# Shaping a minibinder against ThiS

The starting design is an 88-residue minibinder that sets two helices and two strands against the thiamine biosynthesis protein ThiS from Desulfovibrionaceae.

Target sequence: MDIVMNGKNVEVAGSASLLDLLELNGIDSDTVVIELNGQIIPSVEFDSVELNNGDHLEVLRFVGGG

Starting design: NPPRRYRYVLRFPRVVVKAPPGDKEELERLIDELGRAMERFVNELSRESRREAEEANDRVLAKIREARRRHGGIVEVEIELEIERVEV

This is the structural model for those sequences.
Amino acid sequence: MDIVMNGKNVEVAGSASLLDLLELNGIDSDTVVIELNGQIIPSVEFDSVELNNGDHLEVLRFVGGG
Amino acid sequence: NPPRRYRYVLRFPRVVVKAPPGDKEELERLIDELGRAMERFVNELSRESRREAEEANDRVLAKIREARRRHGGIVEVEIELEIERVEV
């Protein structure tokens, strides 16, 4: 499937949760704010939100994750 | 049946700052400013609030770089963040 992440087209193989995407990209889920299709996603929902073709994802990474 | 309204609460459940005392205090202050700016951003979702959060983050990063220059890499900052949706 194809999504837009931070303004770039990204191909994601297979089905993926938001947490799966973060892990595949080496992003620590405890250091990000996620906006999916204009909606802020609470941290507890990362592993249950499934990505769909054409989703728009903004991943804001902040200081942390040591 | 009006739609439910939400507010987001942003917390730092874990903040670890390893730095000399003066630098540690300033980093902690900047991290507090970052948390407030981030919470404002997630509740407003405006270009201005996003810019303010990014600028606050840049100030933390800049302070880390400055302190590392003086202390040879003995400066570490670890932040874990959590966002909760709260019905209002």
């Amino acid at each position: 499937m194809d999504i837009v992440m931070n303004g770039k087209n990204v191909e994601v193989a297979g089905s993926a949760s938001l947490l799966d995407l973060l892990e595949l990209n080496g992003i620590d889920s405890d250091t990000v704010v996620i906006e999916l299709n204009g909606q802020i996603i609470p941290s507890v929902e990362f592993d249950s939100v499934e990505l769909n073709n054409g989703d728009h994802l903004e991943v804001l990474r902040f200081v942390g994750g040591g | 049946n009006p739609p439910r309204r939400y507010r987001y609460v942003l917390r730092f459940p874990r903040v670890v700052v390893k730095a000399p005392p003066g630098d540690k205090e300033e980093l902690e202050r900047l991290i507090d400013e970052l948390g407030r700016a981030m919470e404002r951003f997630v509740n407003e979702l405006s270009r201005e609030s996003r810019r303010e959060a990014e600028e606050a983050n840049d100030r933390v990063l800049a302070k880390i770089r400055e302190a590392r220059r003086r202390h040879g890499g003995i400066v570490e900052v670890e932040i874990e963040l959590e966002i909760e949706r709260v019905e209002v």

Target residues are labelled as such throughout; all others belong to the binder. The binder's helices cover a nonpolar surface formed by target Val33, Ile40, Leu60, Phe62 and Val63. Its second strand makes backbone hydrogen bonds with target Asp30 and Ser43, while Arg50 and Arg85 form salt bridges with target Glu58 and Glu45, respectively.

All structures and effects on binding are computed estimates, untested by experiment.

## L34I and R85H

What do L34I in helix 1 and R85H in strand 2 do?

Result: The design greatly underperforms the start in silico. Leu34 originally touches target Phe62, and Arg85 pairs with target Glu45. Shorter, mostly neutral histidine probably cannot keep that salt bridge, but the variant has no reliable placement to confirm this.

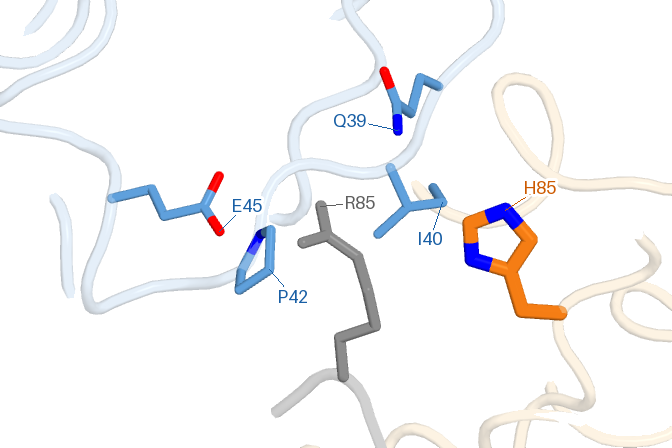
R85H overlaid on the earlier pose, with the old side chain gray, the new one orange, and target Gln39, Ile40, Pro42 and Glu45 blue. Dashes in these pictures mark polar contacts in a single prediction; the description keeps to bonds found in a majority of the models.

## L34F and E82I

How does an aromatic ring at position 34 fare alongside E82I in strand 2?

Result: The pair is predicted to destabilize the starting complex. Phe34 meets target Phe62 as leucine does, and position 82 still only grazes target Ser43. Met38 gains target Val33, but Leu81 loses target Thr31 and Val32, suggesting disturbed packing along the strand.

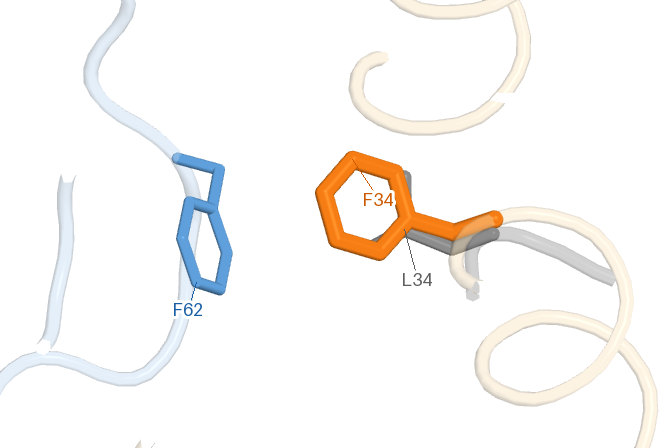
L34F beside target Phe62.

## E80Y and R85Y

What if tyrosines replace two charged residues on strand 2?

Result: In silico, this underperforms the start by a wide margin. Tyr80 rests against target Asp30 without glutamate's repulsion. Tyr85 keeps contact with target Pro42 but gives up the salt bridge to target Glu45, a loss that may outweigh that relief.

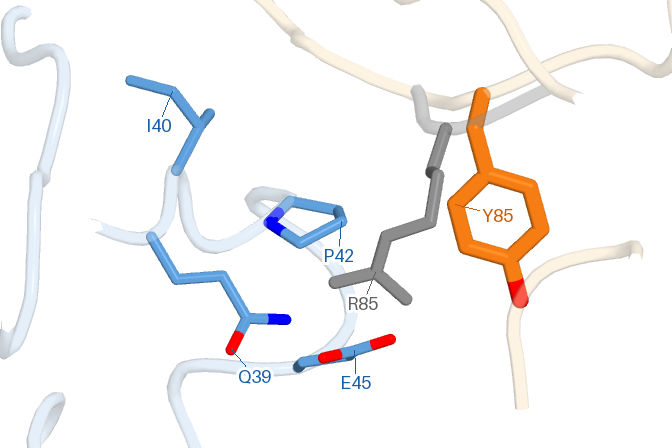
R85Y near target Pro42 and Glu45.

## N57T and E80T

How does threonine do at position 57 in helix 2 and position 80 in strand 2?

Result: The design underperforms the start in silico. Asn57's hydrogen bond to the backbone of target Val63 gives way to one from Thr57 to the backbone of target Phe62. Thr80 removes a repulsion, but Arg50 loses target Leu60 and Val60 loses target Val63, so helix 2 may sit less snugly.

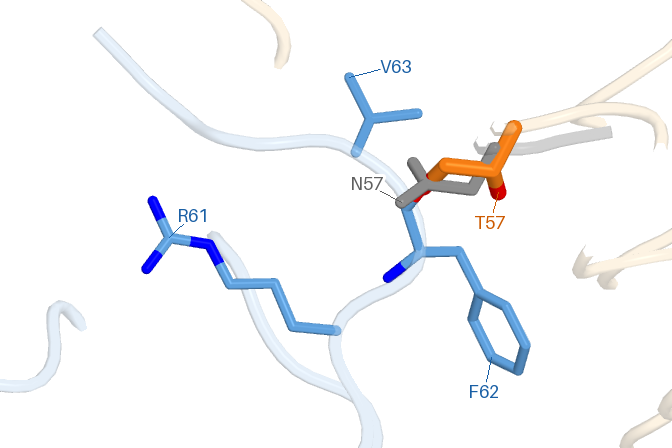
N57T with target Arg61, Phe62 and Val63.

## Y8I, M38W, N57R and E80R

What follows from changing both strands and both helices at once?

Result: These changes are predicted to destabilize the starting complex severely, and no dependable pose emerges. Ile8 cannot reproduce tyrosine's side-chain hydrogen bonding near target Ile40, and bulkier Trp38 and Arg57 may crowd target Phe62. Their separate effects, and that of Arg80, are unknown.

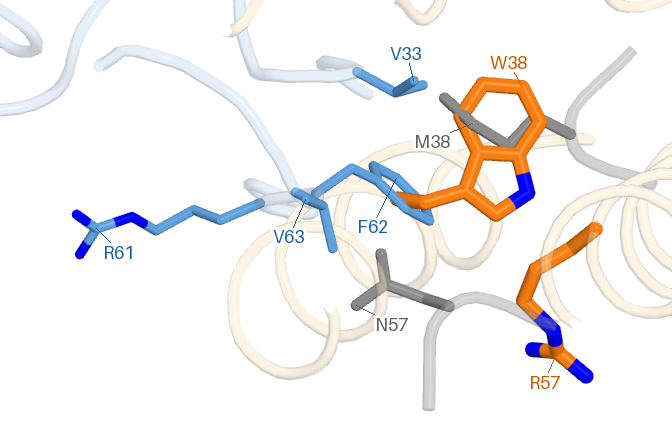
N57R and M38W overlaid on the earlier pose near target Val33, Phe62 and Val63.

## L45K, V60L, I83L and R85D

What happens with lysine in a loop, leucines in helix 2 and strand 2, and aspartate at position 85?

Result: The design heavily underperforms the start in silico. Its placement is uncertain, but Asp85 would bring a like charge toward target Glu45, and Lys45 would put a charge where leucine covers target Ile40. The new leucines could also fit differently against target Val63 and Val33.

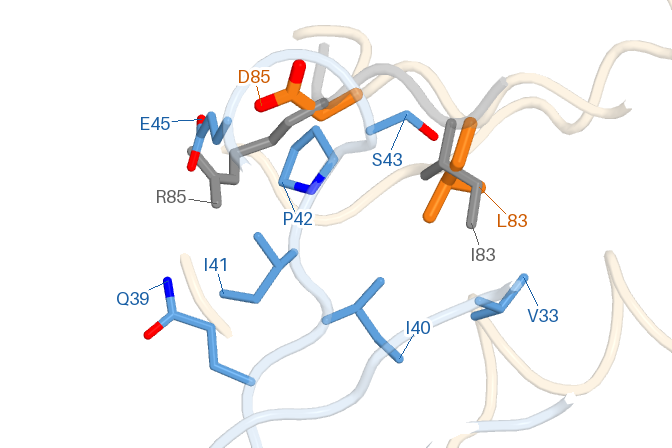
I83L and R85D with target Val33, Ile40, Ser43 and Glu45.

## F41I and E78D

How do smaller side chains fare at position 41 in helix 1 and position 78 in strand 2?

Result: A large destabilization is predicted relative to the start. Phe41 originally lies against target Leu60, and Glu78 against target Gly66. The replacements may fall short of these partners, though the modelled pose is too uncertain to tell.

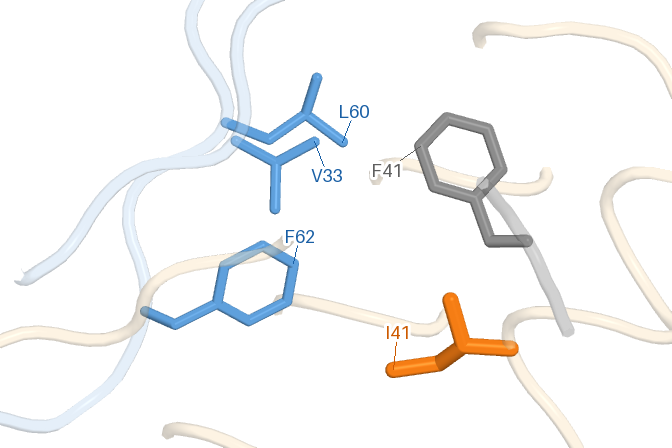
F41I overlaid on the earlier pose among target Val33, Leu60 and Phe62.

## M38F, N57Q, E78D and E82D

What if two helix residues grow while two acidic strand residues shorten?

Result: This design underperforms the start sharply in silico, with no trustworthy pose. Met38 and Asn57 both border target Phe62, so their larger replacements might crowd it or displace the hydrogen bond to target Val63. The aspartates may contribute too.

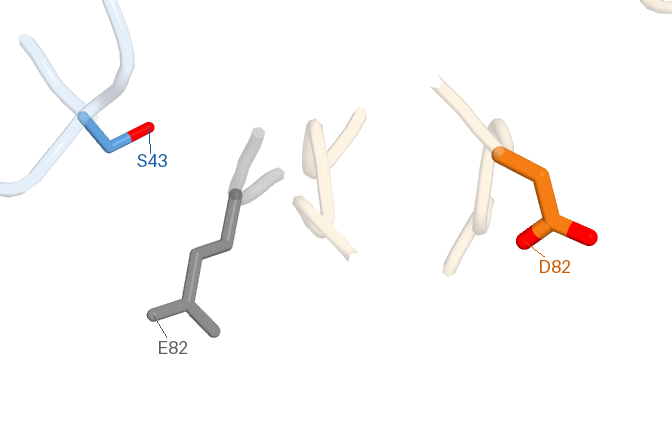
E82D overlaid on the earlier pose beside target Ser43.

## P13V and L81F

What comes of P13V in strand 1 together with L81F in strand 2?

Result: The design outperforms the start in silico, and both changes carry forward. Phe81 keeps leucine's backbone hydrogen bond with target Asp30 and its packing against target Thr31 and Val32, while also reaching target Val33 and Phe62. The ring plausibly fills this nonpolar patch more fully.

Val13 makes no lasting target contact, but valine generally suits a strand better than proline and may help the fold. Elsewhere, Ile83 loses target Ile40, and Glu82 settles against target Ser43, near the like charge of target Asp30.

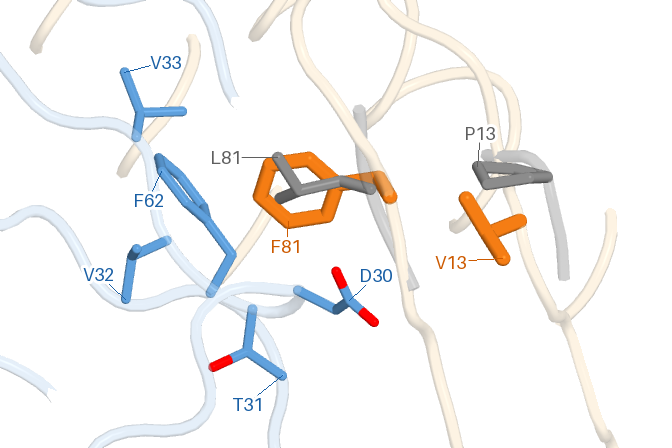
L81F and P13V, shown with target Asp30, Thr31, Val32, Val33 and Phe62.

## I79M and I83V

What if two isoleucines on strand 2 become methionine and valine?

Result: The pair is predicted to stabilize the complex relative to the best design so far, and both are kept. Flexible Met79 retains target Val63 and extends to target Phe62. Val83 loses target Val33 but preserves the backbone hydrogen bonds to target Ser43. The added packing may explain the gain, although neither change is tested alone.

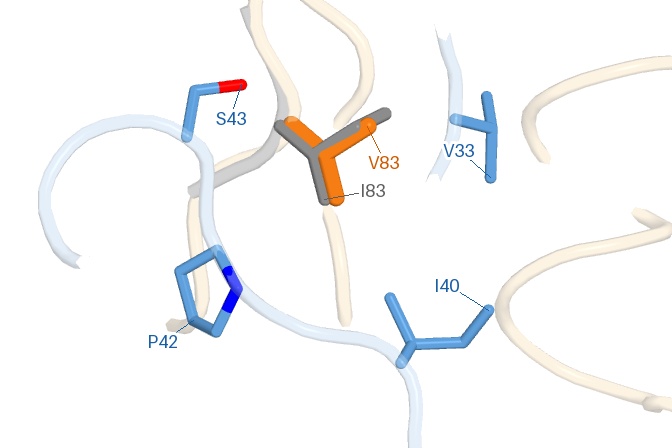
I83V near target Val33, Ile40 and Ser43.

## F81W and R85E

How does strand 2 respond to a larger ring and a reversed charge?

Result: In silico, the design greatly underperforms the best design so far. Trp81 gains target Val63 and a hydrogen bond to the backbone of target Val32 but loses target Val33, while Met79 leaves target Phe62. Glu85 turns attraction to target Glu45 into repulsion, a likely part of the cost.

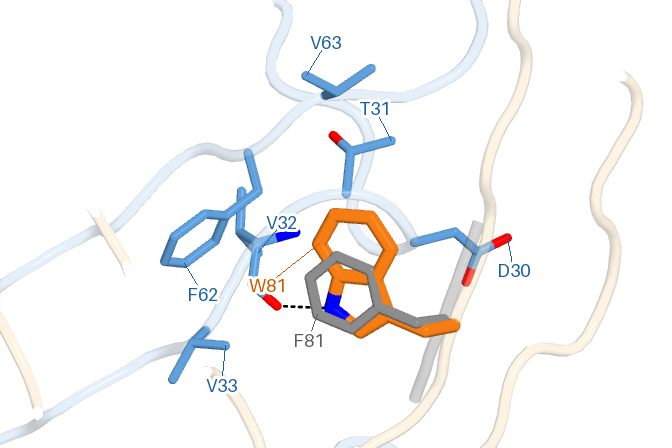
F81W among target Asp30, Val32, Val33, Phe62 and Val63.

## N57L and R85F

What do nonpolar side chains do at positions 57 and 85?

Result: They are predicted to destabilize the complex strongly compared with the best design so far. No convincing pose is found, but neither side chain can supply the original polar link: Asn57's hydrogen bond to target Val63 or Arg85's salt bridge to target Glu45.

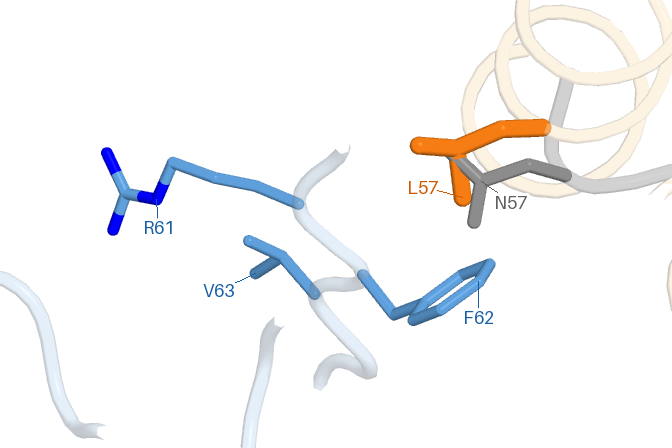
N57L with target Arg61, Phe62 and Val63.

## M79I and F81W

What if tryptophan at position 81 accompanies a return to isoleucine at 79?

Result: This underperforms the best design so far in silico. Both positions lose target Phe62, and position 81 also loses its backbone hydrogen bond with target Asp30. Both now bond to the backbone of target Gly65, suggesting that the strand shifts toward the target's tail, perhaps to accommodate the larger ring.

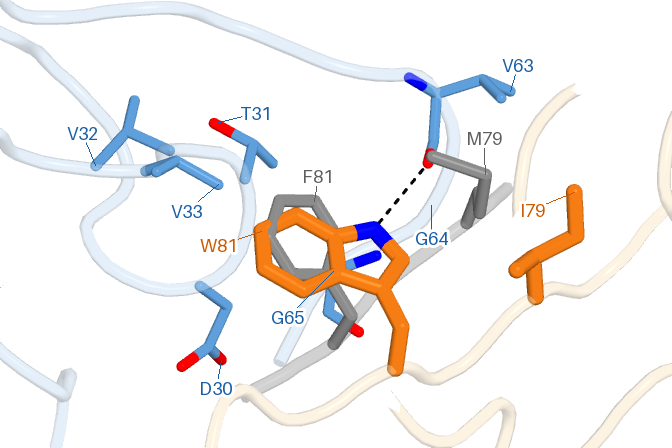
F81W and M79I with target Asp30, Val63, Gly64 and Gly65.

## V60I, M79I, F81W and R85E

How does the same pair fare with V60I and R85E added?

Result: Against the best design so far, the predicted destabilization is large. Trp81 again trades target Asp30 for the target's tail. Ile60 only brushes target Val63, and Glu85 has no persistent partner. The steeper drop than in the previous design points to one or both added changes.

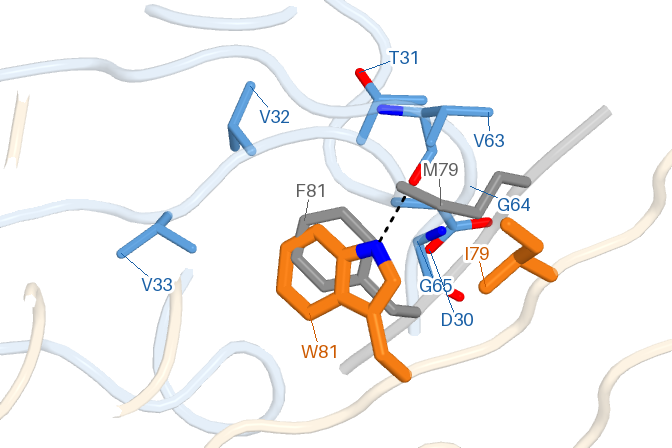
F81W and M79I near target Val32, Val33, Val63 and Gly65.

## R50I and V83F

What is the effect of R50I in helix 2 with V83F in strand 2?

Result: The design underperforms the best design so far by a large margin in silico. Ile50 still touches target Leu60 but cannot pair with target Glu58. Phe83 reaches target Val33, yet its backbone no longer bonds to target Ser43. The new packing seems a poor exchange for these polar links.

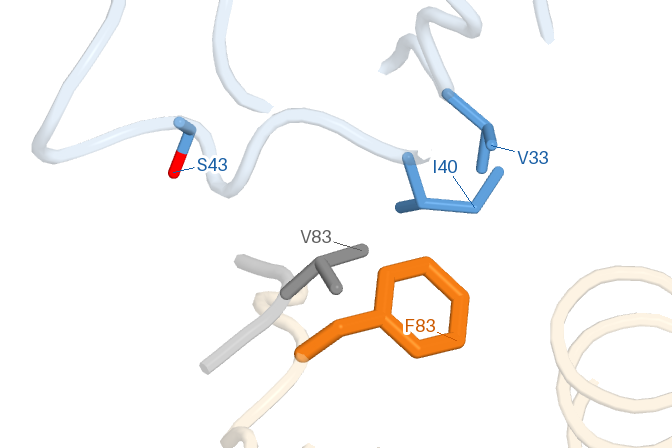
V83F beside target Val33, Ile40 and Ser43.

## L45T, M79V, E80K and E82R

What happens when positions 45 and 79 shrink and two glutamates on strand 2 turn positive?

Result: This design outperforms the best design so far in silico, and all four changes carry forward. Where the glutamates faced like charges, Lys80 forms a salt bridge with target Asp28 and Arg82 with target Asp30. Thr45, in the loop, keeps target Ile40.

Val79 holds target Val63 but gives up target Phe62, while Phe41 gains target Val33 and Leu61 loses target Val63. Charge matching is the likeliest source of the gain, though no change is isolated.

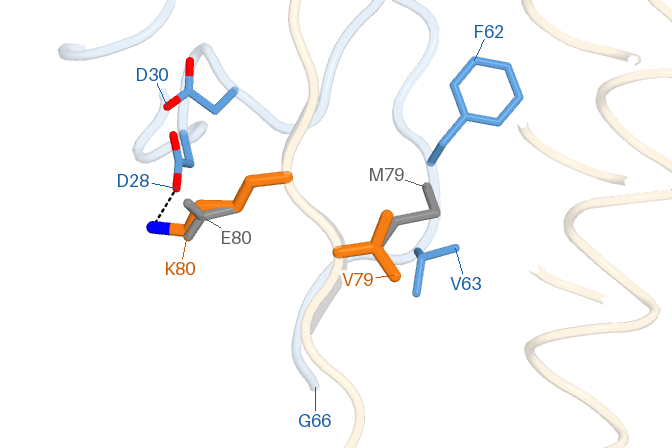
M79V and E80K with target Asp28, Asp30, Phe62 and Val63.

## R50Y and N57V

How do tyrosine and valine fare at these helix 2 positions?

Result: They are predicted to destabilize the complex relative to the best design so far. Tyr50 stays against target Leu60 and Val57 against target Phe62, but the salt bridge to target Glu58 and the hydrogen bond to target Val63 disappear. Nearby packing rearranges, apparently without making up the difference.

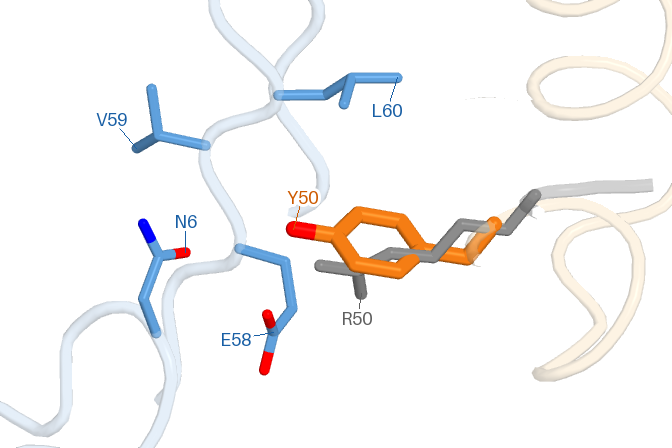
R50Y near target Glu58, Val59 and Leu60.

## What this target wants from a binder

The best design overall carries P13V, L45T, I79V, E80K, L81F, E82R and I83V. It greatly outperforms the start in silico, and its interface is predicted with confidence.

Final design: NPPRRYRYVLRFVRVVVKAPPGDKEELERLIDELGRAMERFVNETSRESRREAEEANDRVLAKIREARRRHGGIVEVEVKFRVERVEV

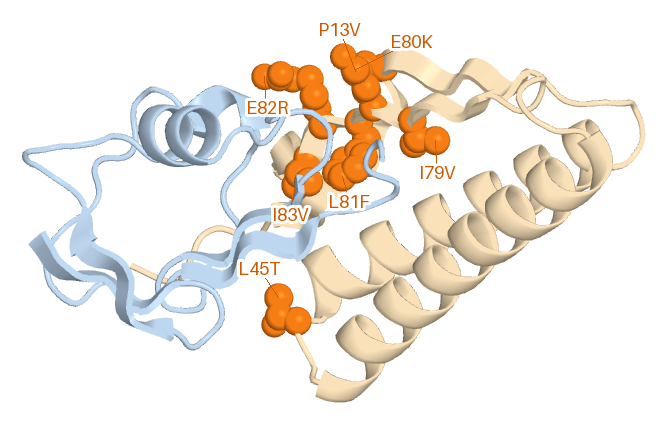
The final complex, with the target pale blue, the binder pale orange, and side chains that differ from the start as orange spheres.

Because every design combines changes, preferences at single positions are inferences. The predictions favor positive side chains facing the target's acids: Arg50 at target Glu58, Lys80 at target Asp28, Arg82 at target Asp30 and Arg85 at target Glu45. Every design replacing Arg85 underperforms heavily in silico. A positive charge at position 80 is no guarantee, as the design containing E80R shows.

They also favor nonpolar packing of fitting size. Phe81 spans target Val33 and Phe62, with Leu34, Met38, Phe41, Val42 and Val60 covering the surrounding surface, while position 79 accepts isoleucine, methionine or valine. Hydrogen bonds complete the modelled interface: Tyr8 to target Ile40, Asn57 to target Val63, and the backbones of Phe81 and compact Val83 to target Asp30 and Ser43.

The predictions argue against tryptophan at 81, large rings at 38 or 83, acids facing the target's acids, and replacing Arg50, Asn57 or Arg85 with side chains that offer only packing.